Researcher: The site on this VOC domain-containing protein from Bacillales features a proline, in a loop beside hydrophobic strand residues and several acidic side chains.

The target is: MKLAFLYYPVTNLEDSLAFYRNTFGFEEAWREGEHTVALVLPNSDVRMLIEEDEQELSAGGVFLVDSVDAFYKEHKEYMTFVKEPLDIPPGRYAICRDISGNCLRIIDFSKEKATV

The starting nanobody, numbered sequentially, is: DVQLVESGGGLVQPGGSLRLSCAASGRTDLADIMGWFRQAPGKAREFVVAITRGGTTYDAVSLEGRFTISRDNAKNTVYLQINSLRPEDTAVYYCASKPRRLFSPIRDESKYDYWGQGTLVTVSS

Folding the sequences together gives this model.
């Protein structure tokens, strides 16, 4: 398991980008479409993802695993899954909760085999 | 702004095959993910298949591989091959597109930004 991203859902992408840039100097690393931007964090290789798409979801870490489906099969009997494994562009994605109710986002890159 | 134009719908016999096309124009950089949804009379619209610009495909498990999507990036066109047609495949087939987002569910119609007008496929009874 590896921390891949910090996820920060927002209601307005451009307003949030202006806020982070002007207040803290966080620069844009890359974009994906019109709704997702990765920001460079100071002294860290981990990117902060700002995404306009999910207004009710909380911020948190995104953890890379070898297989989201294997993770789900191993843990589904005793963990609450807010989102069961589903397809996203790079692979599979699930959201579960820890014992305190905090969201844990689990991702794999099982569908990125076309990149060489 | 992406414009999507479907073609290839029509009347077919059970057990037959049909090939649908969807051509994208305008801001085709916003059409990284392209896919097909369908709506049978009186039913909710449902996911059929999708394909990324890189060629990765996703299909509805319930369709058992009878629906094959392919893509010609040079023409900004996706094709849907429908084999072993059944009466329950009768529906309006919609082409849809969205930008690639890392966490955006592929199978969720609410995540697709641009839609075609639809093309009717009728499988004779």
């Amino acid at each position: 398991m590896k921390l891949a991203f910090l996820y920060y859902p927002v209601t307005n992408l451009e307003d949030s980008l202006a806020f982070y840039r002007n207040t803290f100097g966080f620069e844009e690393a890359w974009r994906e479409g019109e709704h997702t931007v990765a920001l460079v964090l100071p002294n860290s290789d981990v990117r902060m993802l700002i995404e306009e798409d999910e207004q009710e979801l909380s911020a948190g870490g995104v953890f890379l695993v070898d297989s989201v489906d294997a993770f789900y099969k191993e843990h589904k009997e005793y963990m609450t899954f807010v989102k069961e494994p589903l397809d996203i562009p790079p692979g599979r994605y699930a959201i579960c909760r820890d014992i305190s109710g905090n969201c844990l986002r689990i991702i794999d890159f099982s569908k990125e085999k076309a990149t060489v | 702004d992406v414009q999507l134009v479907e073609s290839g719908g029509g009347l077919v016999q059970p057990g037959g095959s049909l090939r649908l096309s969807c051509a994208a124009s305008g801001r085709t950089d916003l059409a990284d993910i392209m896919g097909w949804f369908r709506q049978a009379p009186g039913k909710a619209r449902e996911f059929v298949v999708a394909i990324t610009r890189g060629g990765t495909t996703y299909d509805a498990v319930s369709l058992e591989g009878r629906f094959t999507i392919s893509r010609d990036n040079a023409k900004n066109t996706v094709y849907l091959q429908i084999n072993s047609l059944r009466p329950e495949d009768t529906a309006v087939y919609y082409c849809a597109s969205k930008p690639r987002r890392l966490f955006s569910p592929i199978r969720d119609e609410s995540k697709y930004d641009y839609w075609g007008q639809g093309t009717l496929v009728t499988v004779s009874s």

Modeller: That proline is the target's P89. All structures and binding effects here are computed, not measured. Mutations are always in the nanobody, and the residues they touch belong to the target.

Researcher: What do L30D and R101K do? In CDR1, L30 rests on E34; in CDR3, R101 hydrogen-bonds to E32 and H35.

Modeller: Predicted binding is essentially unchanged, so the start remains the best design so far. D30 only grazes H35, while K101 lies against H35 and E51 and bonds to E52's backbone, perhaps offsetting the losses.

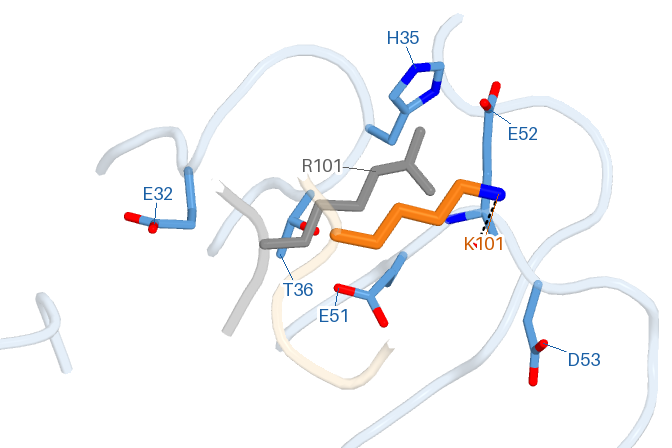
R101K near target E32, H35 and E51, with the old side chain gray, the new orange and target residues blue. In every panel, a dashed line is a polar contact in that particular model; the text counts only contacts that most of the models share.

Researcher: And L102P with K111R? L102 contacts F5, W30 and P90 and makes a backbone hydrogen bond to E32. The nanobody's K111 pairs with D53 and E54.

Modeller: They are predicted to weaken binding greatly, leaving no reliable pose. Proline lacks an amide hydrogen and restricts the backbone, a plausible cause, though K111R could contribute.

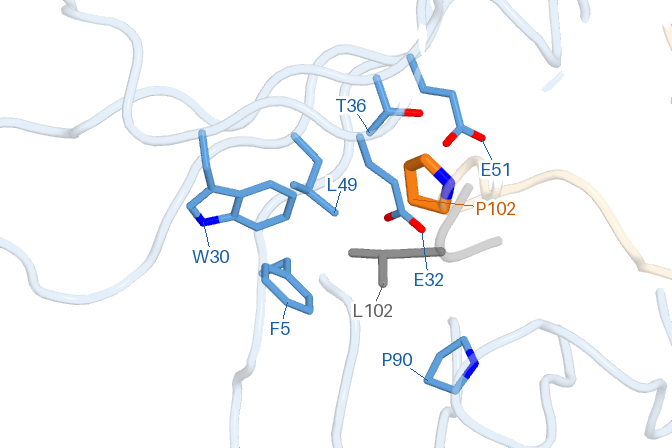
L102P laid onto the earlier pose, near target F5, W30 and E32.

Researcher: What about L102M with F103L? L102 sits as before, and F103 lies among Y7, L49, V62, Y93 and I107.

Modeller: The modelled interface improves, making this the best design so far. M102 touches F5, W30, L49 and P90, L103 keeps Y7 and Y93, and both backbones bond to E51. Flexible methionine beside a smaller neighbour may let the loop settle against the strands.

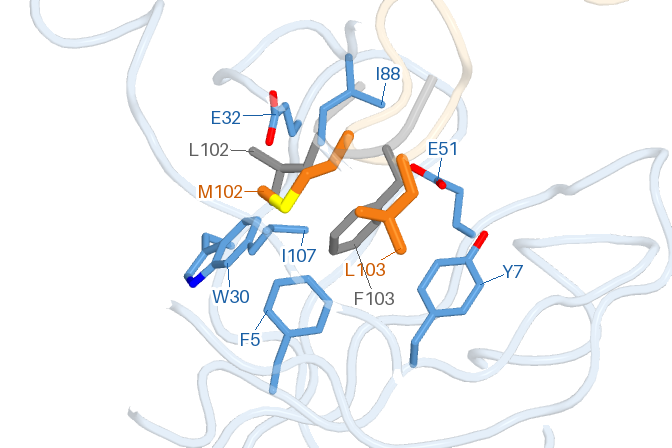
L102M and F103L near target F5, Y7, W30 and E51.

Researcher: From there, L30S and S104F? L30 touches E34, and S104 in CDR3 only brushes D87, I88 and P89.

Modeller: The predicted effect is neutral, and neither is kept. S30 loses steady contact while F104 meets E51 and D53, charged partners that probably offer a phenyl ring little.

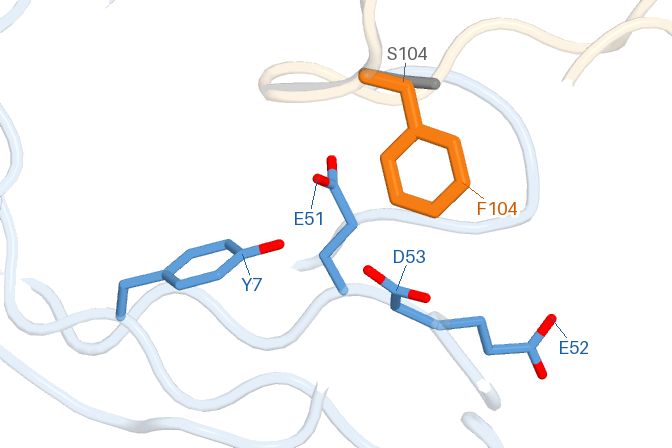
S104F near target E51 and D53.

Researcher: Suppose L30S comes with P105L, replacing the CDR3 proline that rests on L86?

Modeller: That is predicted to destabilize the complex severely, and no dependable pose emerges. L30S was tolerated in the previous trial, so I suspect P105L: the proline may hold the loop's shape.

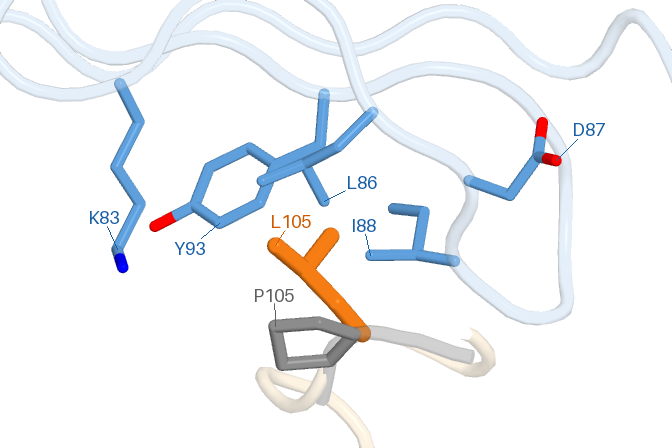
P105L laid onto the earlier pose, near target L86 and D87.

Researcher: How about L30I and R101S? L30 meets E34; R101 now lies against H35 and E51 and bonds to E52's backbone.

Modeller: Modelled binding stays level, so both are dropped. I30 still touches E34, and S101 hydrogen-bonds to T36 and E51. A small polar residue apparently suffices here.

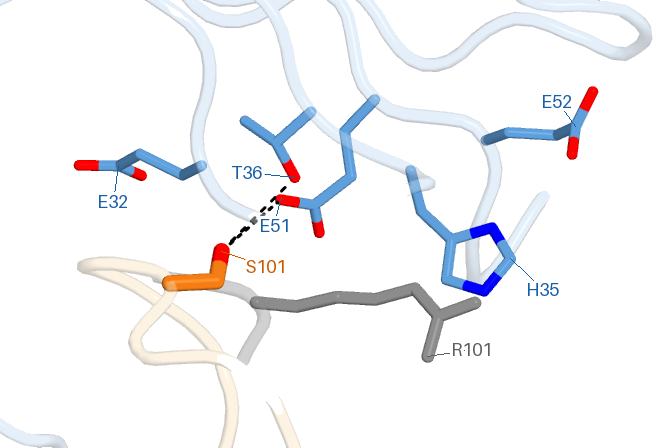
R101S near target H35, T36 and E51.

Researcher: What happens with L103Y and R107M? L103 sits against Y7 and Y93, and R107 in CDR3 forms a salt bridge with D87.

Modeller: The predicted effect is strongly negative, and the pose moves. Y103 contacts Y7, L49 and Y93, hydrogen-bonding to the last, while M107 has no stable partner. The lost salt bridge or the hydroxyl in a hydrophobic patch could be responsible.

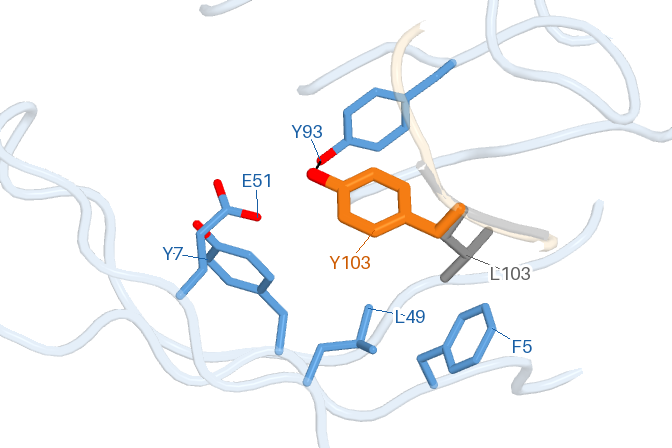
L103Y near target Y7, L49 and Y93, with the old binder laid onto the new pose.

Researcher: And P99E with S104F? In CDR3, P99 leans on H35, and S104 skims D87 to P89.

Modeller: The pair is predicted to strengthen binding and gives the best design so far. E99 hydrogen-bonds to H35's side chain and the backbone of E34 and H35, which may outweigh E34's nearby negative charge. F104 now covers P89, and R101 gains a salt bridge to E51. S104F was neutral alongside L30S, but its ring sat elsewhere then, so both mutations may matter.

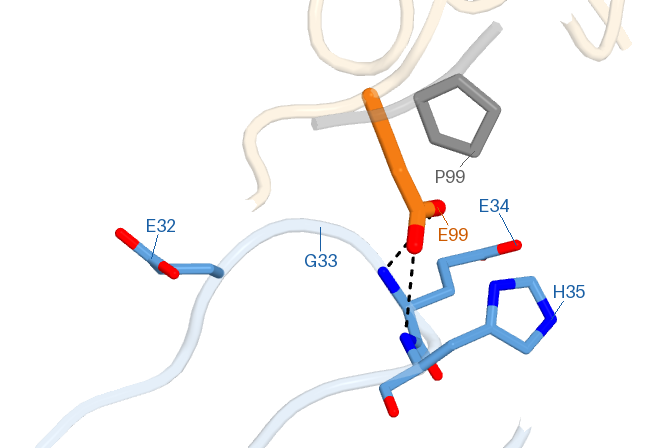
P99E near target G33, E34 and H35.

Researcher: Next are Y58F and D59Y in CDR2. Y58 contacts D87, P89 and the target's K111 and bonds to the backbone of I88 and P89; D59 has no steady partner.

Modeller: This design is predicted to bind more tightly and becomes the best design so far. F58 gives up the hydrogen bonds and adds packing against I88, suggesting that the ring matters more than the hydroxyl. Y59 makes no lasting contact, so the contacts cannot explain any share it has.

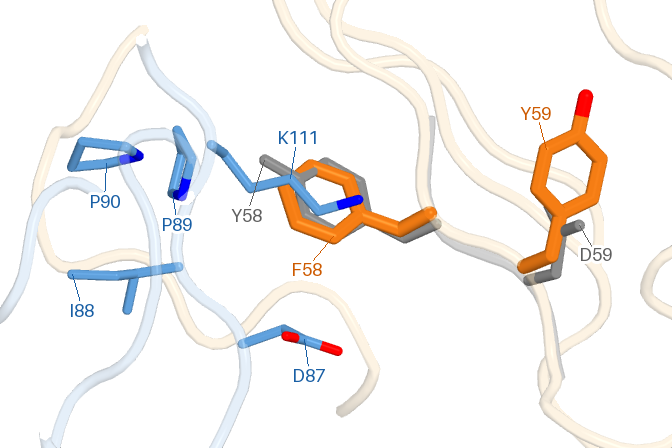
Y58F and D59Y, with target D87, I88, P89 and K111.

Researcher: What of T52I and E99I? T52 in CDR2 grazes P89, and E99 bonds to E34 and H35.

Modeller: The modelled interface deteriorates sharply as the pose shifts. I52 still only grazes P89, and I99 loses contact. Isoleucine's side chain cannot replace glutamate's hydrogen bonds, the likelier cause.

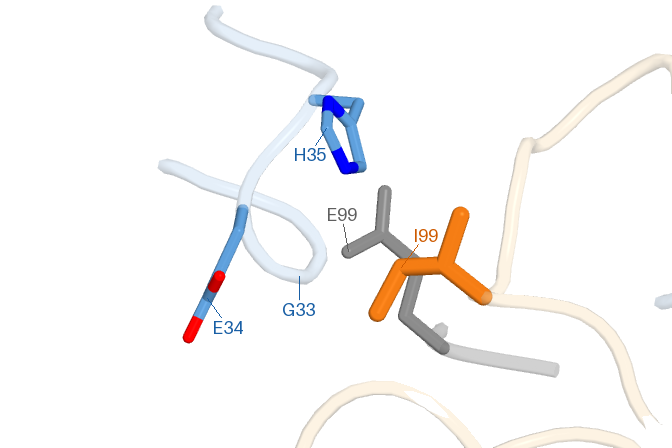
E99I near target G33, E34 and H35.

Researcher: And R27L with F58V? R27 in CDR1 pairs with E34, and F58 spans D87 to P89 and the target's K111.

Modeller: The design is predicted to bind far more weakly, with no trustworthy pose. Leucine cannot form the salt bridge and valine probably cannot cover the loop; either could account for it.

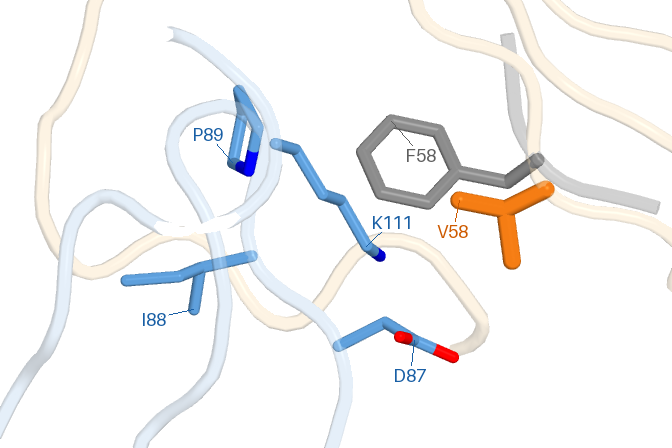
F58V near target D87, I88, P89 and K111.

Researcher: How do M102S and F104S fare? M102 now touches F5 and P90, with a backbone bond to E32, and F104 covers P89.

Modeller: They are predicted to weaken binding substantially. S102 bonds to E32 and touches P90 but loses F5, and S104 hardly reaches the loop. Polar bonding seems a poor substitute for the lost hydrophobic contact.

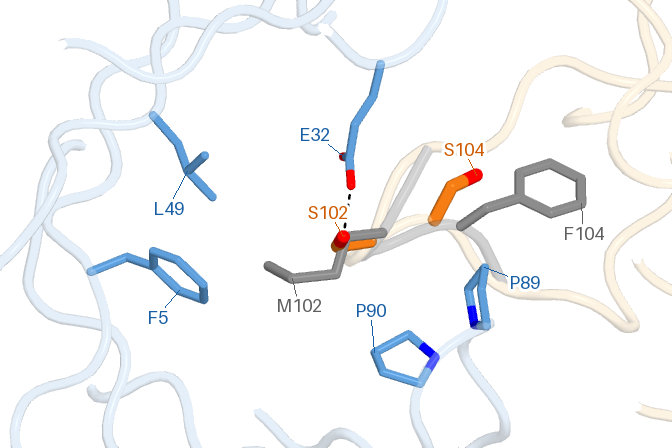
M102S and F104S near target F5, E32, P89 and P90.

Researcher: What about L30N and I106N? L30 rests on E34. I106 in CDR3 lies along D87 to P89, bonding backbone to backbone with D87.

Modeller: The predicted effect is heavily negative, with no credible pose. Position 30 has tolerated polar residues, so I106N is the likelier culprit, perhaps because asparagine suits I88 and P89 poorly.

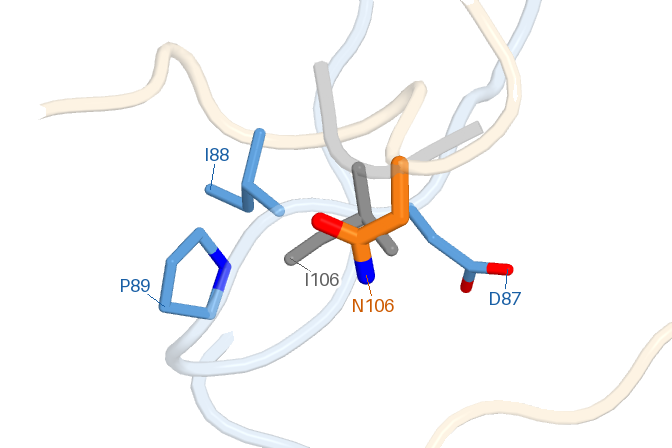
I106N laid onto the earlier pose, near target D87, I88 and P89.

Researcher: And T56E with M102V? T56 in CDR2 touches the target's K111, and M102 reaches F5 and P90.

Modeller: They are predicted to destabilize the complex greatly, and the pose is uncertain. Short, beta-branched valine may lack the reach of leucine or methionine, but T56E cannot be excluded.

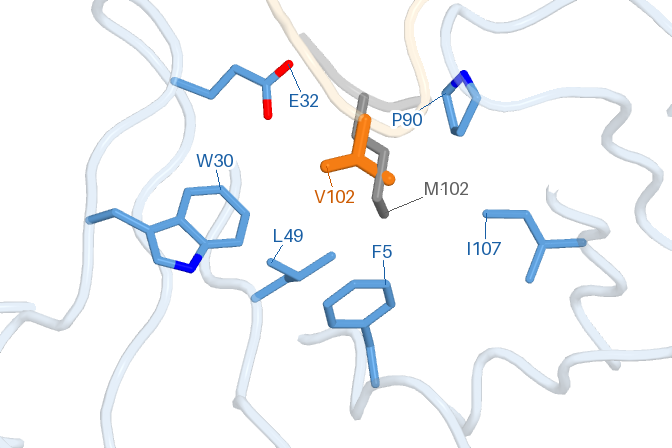
M102V near target F5, E32 and P90.

Researcher: What follows from I33L and R107I? I33 in CDR1 just brushes P89, while R107 pairs with D87.

Modeller: The modelled interface deteriorates drastically, without a reliable pose. Both trials that replace R107 lose heavily, which suggests its charge matters, although each carries another mutation.

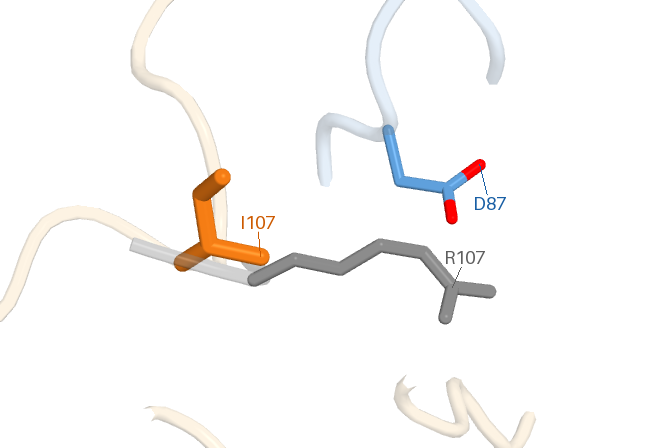
R107I near target D87.

Researcher: Now R27T and F104R, where R27 pairs with E34 and F104 covers P89?

Modeller: This variant is predicted to bind much more weakly. T27 loses contact. R104 forms a salt bridge with D53, but R101 loses its own to E51 and D53, so the arginines may compete.

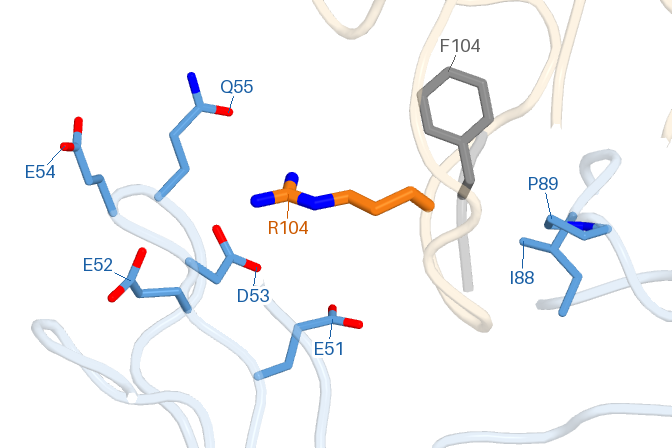
F104R near target E51, D53 and P89.

Researcher: And R27H with F104I, replacing those same contacts to E34 and P89?

Modeller: Again the predicted effect is strongly negative. H27 finds no steady partner, I104 scarcely meets the loop, and E99 loses its bond to H35's backbone. Losing the salt bridge, the broad ring or both could explain it.

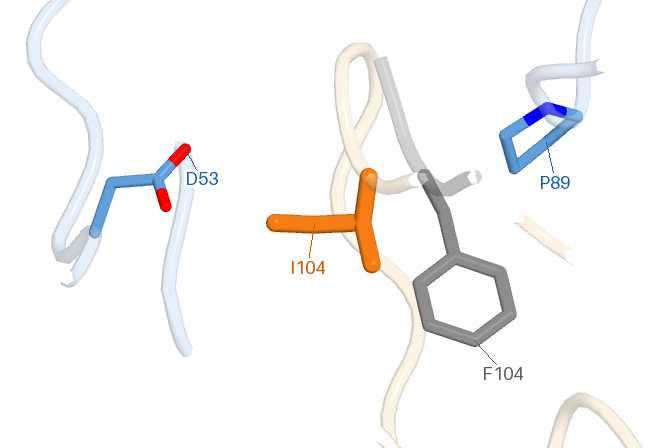
F104I near target D53 and P89.

Researcher: Which design is best overall?

Modeller: The one carrying Y58F, D59Y, P99E, L102M, F103L and S104F. It is predicted to bind far more tightly than the start, with a confidently modelled interface.

Its sequence is: DVQLVESGGGLVQPGGSLRLSCAASGRTDLADIMGWFRQAPGKAREFVVAITRGGTTFYAVSLEGRFTISRDNAKNTVYLQINSLRPEDTAVYYCASKERRMLFPIRDESKYDYWGQGTLVTVSS

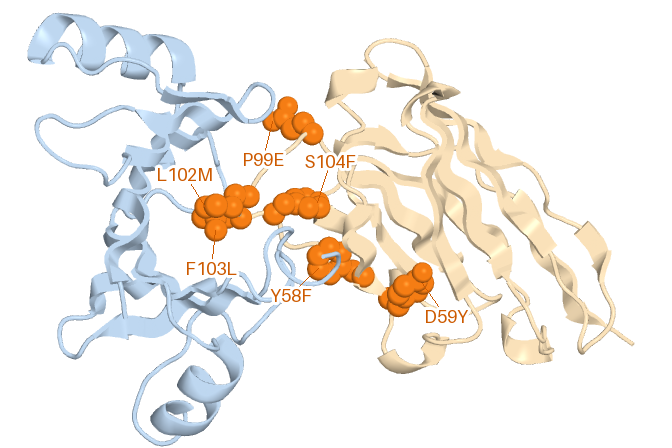
The final complex, target pale blue and binder pale orange, with side chains that differ from the start as orange spheres.

Researcher: So what does this target want from a binder?

Modeller: The predictions favor hydrophobic packing bordered by polar contacts. The nanobody's M102 and L103 meet the target's F5, P90, Y7 and Y93, while its F58, F104 and I106 cover the loop around P89, with P105 possibly holding CDR3 in shape. Arginines at 27 and 107 pair with target E34 and D87, and glutamate at 99 hydrogen-bonds around H35. Positions 30 and 101 appear tolerant.

Since mutations came in pairs, individual roles remain inferences. The predictions argue against proline or short side chains at 102, replacing the rings at 58 and 104 with non-aromatic residues, polar groups at 103 or 106, and uncharged replacements at 27, 99 or 107.